The target is a MarR family DNA-binding transcriptional regulator from Thiothrix.

Target sequence: MNKLELENFLPYHLSITSEMVSRALSKVYADFGVTIPEWRVMVHLNHHGSLTPSQLGVATSMDKARVSRALILMDKKALISRQVDQWDKRVAHICLTDTGKDLFTQIEPEVMAWNACLARDMPDQQHDDLLQALKTVETWCKAQGDSTSEADYDD

Starting minibinder sequence: DEEEEEEYFIIISGEVENEEDKEKALNKIAEVLKEYGLDELVEILEENSEDAAEMYMLLDIHPGEIFVVILLIDENGNELALEVQGPVEEDQ

Backbone model:
């Protein structure tokens, strides 16, 4: 009889492992005064250059409230450039300030060192195999969502 | 056509060092809230701002939709978040 066994259920392991990794990594950048939501925003702003709040929500997989609070707190810390001119704007973007970019540059080597330690401690080819397997799962999930989104979007 | 959405946002911040600064921050936030038909939040904001040392608001505005976060922080660093999502204008 096939019953749900958490030890063999991929969604469970992905959820738990993601939480454990996020918490462990956060200790690296917490010394720089950055929270998990703020780090996620920093990463995506550094990668994309600038994004709207909605685009950040999609990129980080965070809801509107969590994105908004992160943006408020990052603005308080002078880490992001905000747009104060509301006249005639059709698109509003957020980007890192020079302070935010400098902070990312300080944090990045520490995060990469943490990641290298994790990779070093994985046996043989397991690190690369894991990344490949995760990418396969991501592609499979997008194909399911695309079928649903196409139906909704075609209208 | 990357212009398929017309999202914009406003971030307002006000440090509160005295009662005059508090009134200025509240008035600025209230003016923007009223502009978007969110007068009900003004009363809630005023009721919850007595001990605030910092006040922030982010409005995320889409056609027909608005999301608002107001963040109040007291002198001890305790945070209070007021969050609303609703239709933008109901000028019936």

All structures and effects described here come from computational prediction, and real binding may differ.

Q: The binder's Glu6 and Glu65 form salt bridges with the target's Arg90 and Lys64, respectively. Is the E6S, E65I design predicted to bind better than the start, worse, or the same?

A: Far worse, and the start remains the current lead. No reliable bound arrangement emerges. Losing two charge pairs may contribute, but the edits cannot be judged separately.

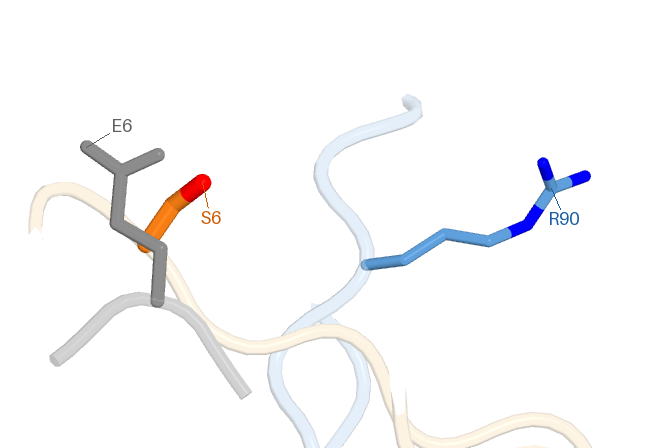
E6S is shown near the target's Arg90, with the old side chain gray, the new one orange and target residues blue. Only one of the repeated predictions is pictured each time, with dashes for its possible hydrogen bonds; the text goes by what most predictions agree on, which may be fewer bonds.

Q: The binder's Ile10 rests on the target's Gln86, and its Leu58 on the target's Ser68, Leu71 and Ile72. Binder Ile12 has no stable contact. Is the I10Q, I12Q, L58M design expected to bind worse?

A: Yes, worse, so it is dropped. The binder cannot be placed with confidence. Two polar glutamines replacing isoleucines might unsettle its first strand.

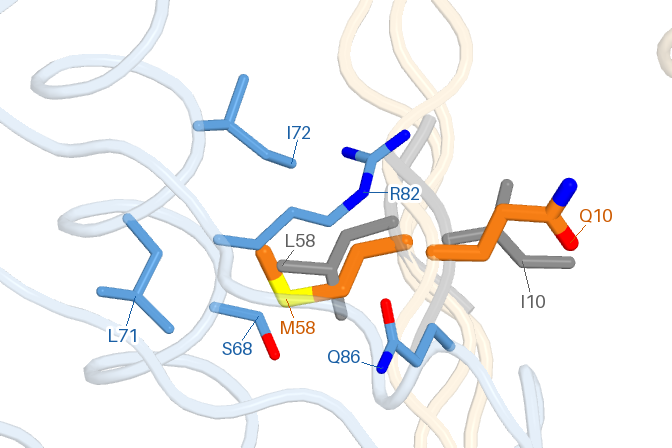
L58M and I10Q are shown with the target's Ser68, Leu71, Ile72, Arg82 and Gln86.

Q: The binder's Glu7 hydrogen-bonds to the target's Thr52, Ser54 and Ala92 backbone. Its Phe9 lies against the target's Pro53, Ala92 and Ile94, and its Ser13 hydrogen-bonds to the target's Arg82. Were it to carry E7D, F9S and S13Q, how would it fare?

A: Likely far worse than the current lead, which stays. The model finds no convincing complex. Aspartate has less reach than glutamate, and serine cannot cover a nonpolar patch as a ring does, so several contacts may fail together.

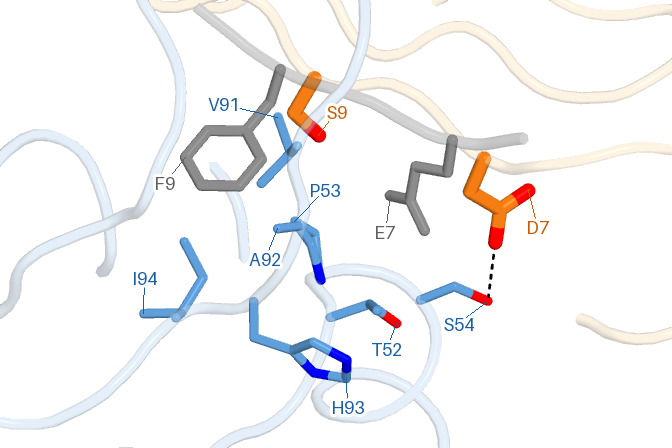
E7D and F9S are shown among the target's Thr52, Pro53, Ser54, Ala92 and Ile94.

Q: The binder's Tyr56 leans on the target's Ile72 and Lys76, its His62 hydrogen-bonds to the target's Ser54, and its Ala81 grazes the target's Arg69. Do Y56H, H62D and A81E weaken or strengthen predicted binding?

A: They strengthen it, and this design becomes the current lead. His56 keeps the tyrosine's contacts. Asp62 keeps the hydrogen bond and gains a salt bridge to the target's Lys64, as does the binder's Asp60. Glu81 pairs with the target's Arg69. Matching this positive surface with acids probably helps, though no edit is tested alone.

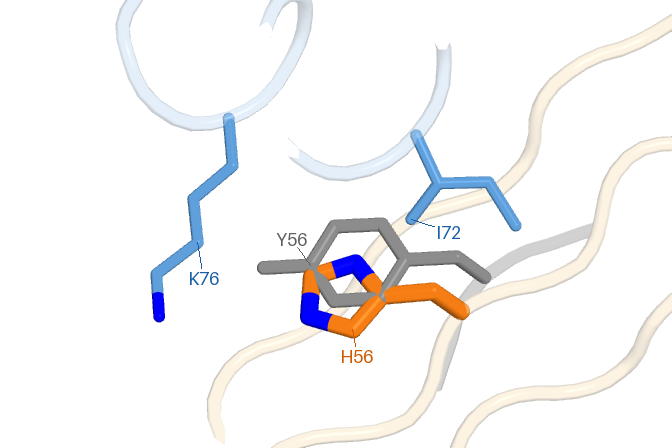
Y56H is shown beside the target's Ile72 and Lys76.

Q: In the current lead, Glu6 has no steady partner, Phe9 contacts the target's Pro53, Arg82, Ala92 and Ile94, and Glu65 only brushes the target's Lys64. How do E6F, F9R and E65Q rate in the prediction: helpful, harmful or neutral?

A: Very harmful, so none is kept. No dependable docking remains. F9R is a plausible cause, since it puts a positive charge on a largely nonpolar patch beside the target's Arg82.

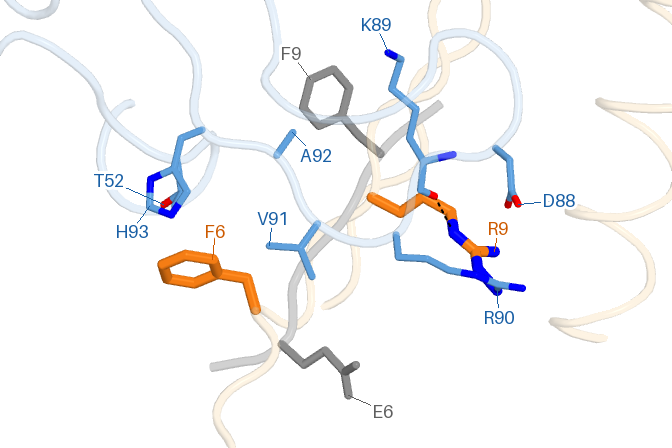
F9R and E6F are shown with the target's Thr52, Asp88, Arg90, Ala92 and His93.

Q: The binder's Glu4 has no lasting target contact, while Glu54, on its second strand, forms a salt bridge with the target's Lys76. How do E4Y and E54F alter the modelled interaction?

A: It is greatly diminished, and the current lead stands. The binder's position becomes uncertain. Phenylalanine cannot balance the lysine's charge, which may account for the loss.

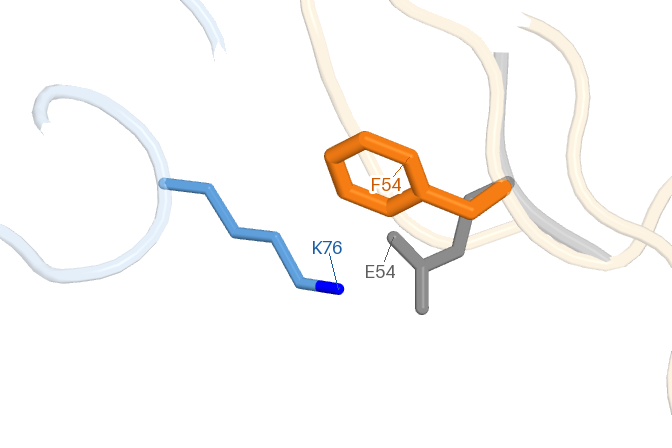
E54F, laid onto the earlier design's pose, is shown with the target's Lys76.

Q: The binder's Glu4 is still unpartnered, its Phe9 sits on the patch around the target's Pro53 and Ile94, and its Glu54 pairs with the target's Lys76. Is the E4R, F9L, E54W design predicted to be better, worse, or the same?

A: Far worse, and it is set aside. No trustworthy complex forms in the model. The salt bridge is again removed, and leucine offers less surface than phenylalanine; either could matter.

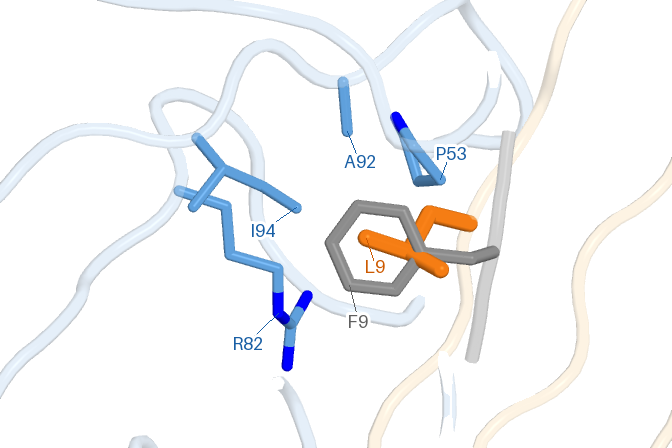
F9L is shown with the target's Pro53, Arg82, Ala92 and Ile94.

Q: The binder's Leu58 sits against the target's helix at Ser68, Leu71 and Ile72. Phe67, on the binder's third strand, covers the target's Lys64 and Ala65. Is the L58F, F67M design expected to bind worse?

A: No, about equally, so the current lead is retained. Phe58 keeps the leucine's contacts and also reaches the target's Pro53. Met67 preserves the ring's contacts, and the binder's Val69 adds one with the target's Ala65. Both sites seem to tolerate these nonpolar replacements, although opposing effects could cancel.

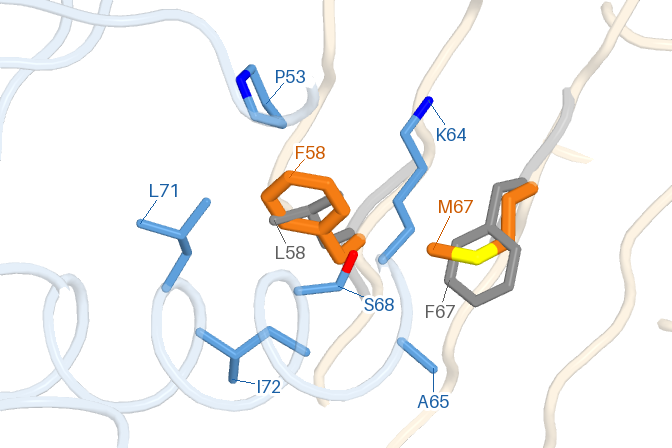
L58F and F67M are shown with the target's Pro53, Lys64, Ala65, Ser68, Leu71 and Ile72.

Q: The binder's Glu4 makes no steady contact, and Glu79, on its fourth strand, forms a salt bridge with the target's Arg69. Were it to carry E4Y and E79R, how would it fare?

A: Likely worse than the current lead, so both edits are discarded. Tyr4 finds no partner, Arg79 merely skims the target's Leu73, and the binder's Tyr8 loses contact with the target's Arg90. Replacing an attraction with like charges probably costs binding. Because the complex survives E4Y here, E54F looks the likelier cause of that earlier pair's failure.

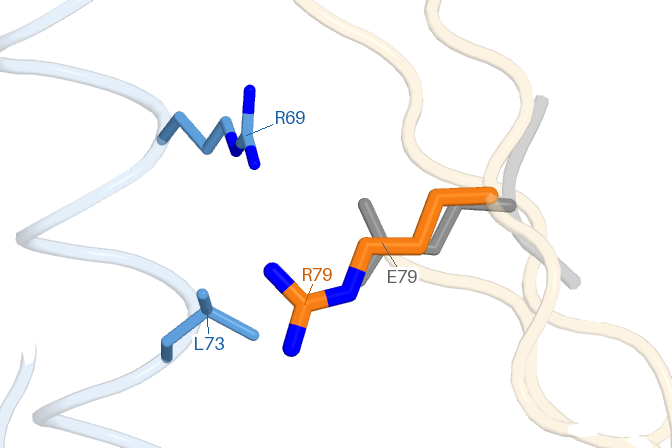
E79R is shown with the target's Arg69 and Leu73.

Q: The binder's Met57 grazes the target's Ile72, its Asp60 touches the target's Pro53 and pairs with Lys64 there, and its Phe67 covers the target's Lys64 and Ala65. Do M57Q, D60S and F67I weaken or strengthen predicted binding?

A: They weaken it sharply and are not kept. The model cannot settle on a placement. Serine gives up a salt bridge, and isoleucine, branched near the backbone, may fit less well than phenylalanine or methionine.

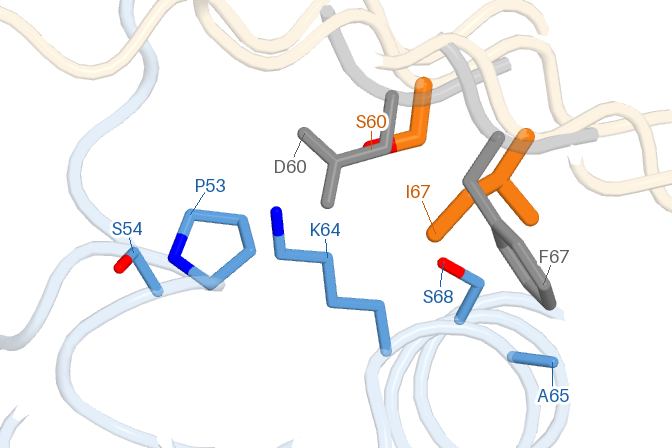
F67I and D60S are shown with the target's Pro53, Ser54, Lys64, Ala65 and Ser68.

Q: Ile11, on the binder's first strand, touches the target's Asp75. Val69, on its third, touches the target's Ser68 and Ile72. Are I11M and V69L predicted to help, hurt or be neutral?

A: They help, giving a new current lead. Met11 keeps its contact with the target's Asp75 and reaches Ile72 on the same helix. Leu69 lies against the target's Ala65 and Ser68. Longer nonpolar side chains may fill the space along this helix better, with the credit belonging to the pair.

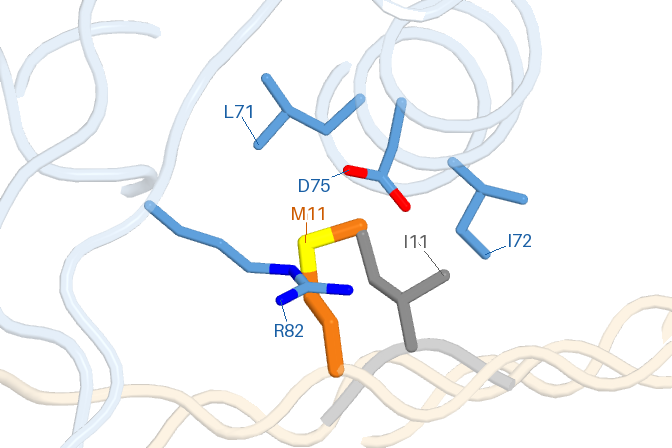
I11M is shown with the target's Leu71, Ile72, Asp75 and Arg82.

Q: The binder's loop residues Glu6 and Pro63, and Glu35 in its first helix, all lack steady target contacts. How do E6R, E35R and P63K alter the modelled interaction?

A: It is enhanced, and all three pass into the current lead. Arg6 forms a salt bridge with the target's Asp88, while Arg35 and Lys63 find no stable partner. Elsewhere, the binder's Asp60 gains a hydrogen bond to the target's Ser54, its Asp62 loses the bridge to the target's Lys64, and its Tyr8 leaves the target's Arg90. The new charge pair is the most direct explanation, though it is not isolated.

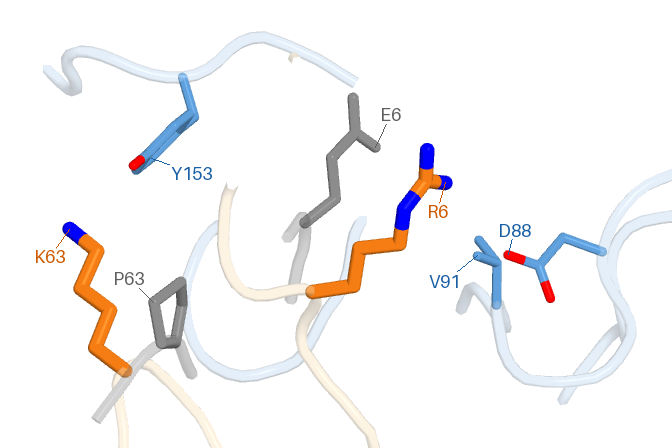
E6R and P63K are shown with the target's Asp88, Val91 and Tyr153.

Q: The binder's Val42, in its second helix, and its loop residues Glu75 and Glu90 have no regular contact with the target. Is the V42A, E75K, E90D design predicted to be better, worse, or the same?

A: About the same, and the current lead stays. None of the new residues engages the target, which probably explains the result. The binder's His56 slips off the target's Lys76 without apparent cost.

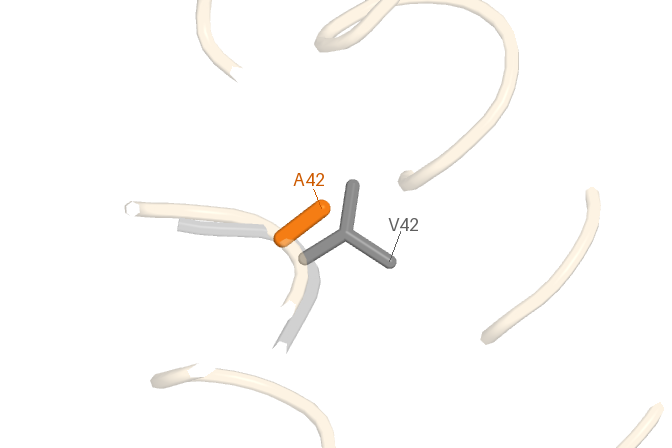
V42A is shown, with no target residue close enough to be drawn.

Q: The binder's Glu54 both rests on the target's Lys76 and forms a salt bridge with it, while its Met57 just brushes the target's Ile72. Is the E54I, M57W design expected to bind worse?

A: Yes, far worse, so it is dropped. No credible bound arrangement remains. The bulky tryptophan may contribute, but every design that makes binder position 54 nonpolar fares this way, suggesting that its charge matters.

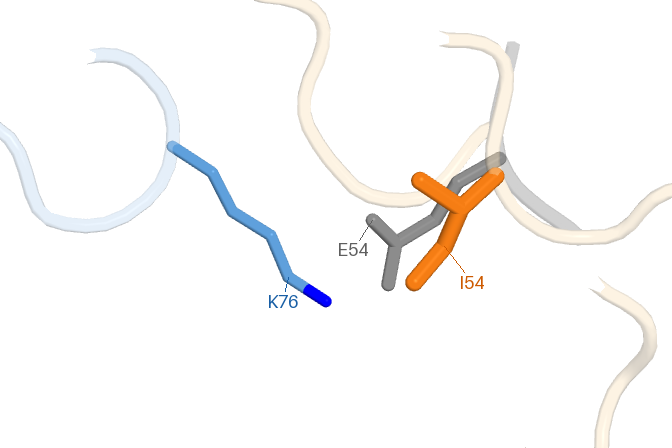
E54I, laid onto the earlier design's pose, is shown with the target's Lys76.

Q: The binder's His56 contacts the target's Ile72 and Lys76, its Asp60 engages the target's Pro53, Ser54 and Lys64, and its Glu79 pairs with the target's Arg69. Were it to carry H56Q, D60V and E79Q, how would it fare?

A: Likely far worse than the current lead, which holds. On the target, Gln56 keeps only Ile72, Val60 keeps only Pro53, and Gln79 just grazes Leu73. The binder's Met11 and Leu69 also shift their contacts. Losing two salt bridges and a hydrogen bond probably drives the decline.

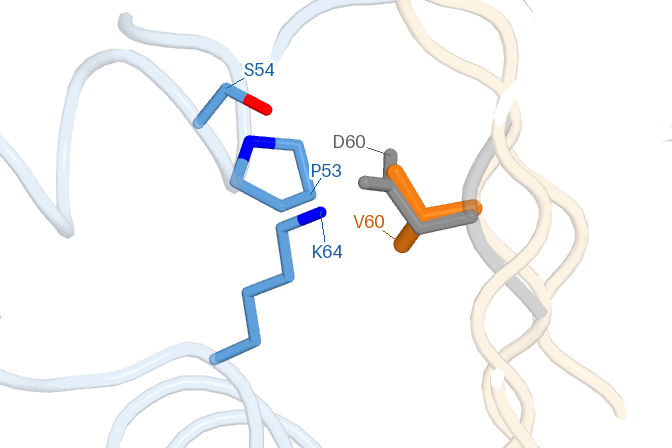
D60V is shown with the target's Pro53, Ser54 and Lys64.

The best design overall carries E6R, I11M, E35R, Y56H, H62D, P63K, V69L and A81E. It is predicted to bind far better than the start, with a confidently modelled interface.

Final sequence: DEEEEREYFIMISGEVENEEDKEKALNKIAEVLKRYGLDELVEILEENSEDAAEMHMLLDIDKGEIFVLILLIDENGNELELEVQGPVEEDQ

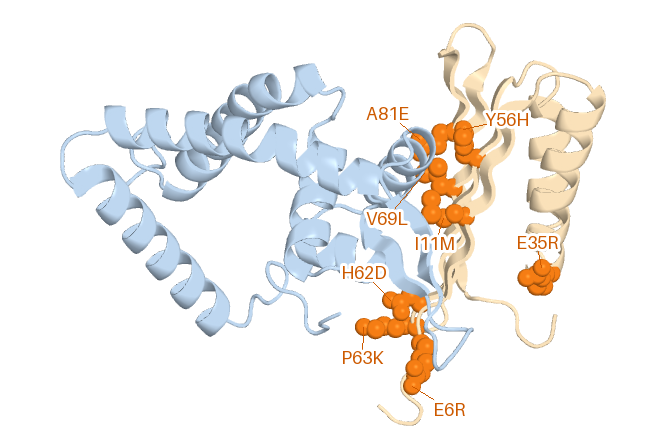
The whole final complex is shown with the target pale blue, the binder pale orange and the side chains that differ from the start as orange spheres.

The predictions favor a binder that lays nonpolar strand residues along the target's helix from Lys64 to Lys76: Met11, leucine or phenylalanine at 58, phenylalanine or methionine at 67, Leu69 and Leu71, with a ring such as histidine at 56. They also favor the binder's Phe9 on the target's Pro53, Ala92 and Ile94.

Around this core, they favor binder acids at 54 for the target's Lys76, at 60 for its Lys64, and at 79 and 81 for its Arg69. The binder's Glu7 and Asp62 supply hydrogen bonds to the target's Ser54, and arginine at binder position 6 suits the target's Asp88.

The changes to avoid, judging from designs that each combine several edits, are replacing the binder's Phe9 and neutralizing or reversing its acids at 54, 60 and 79.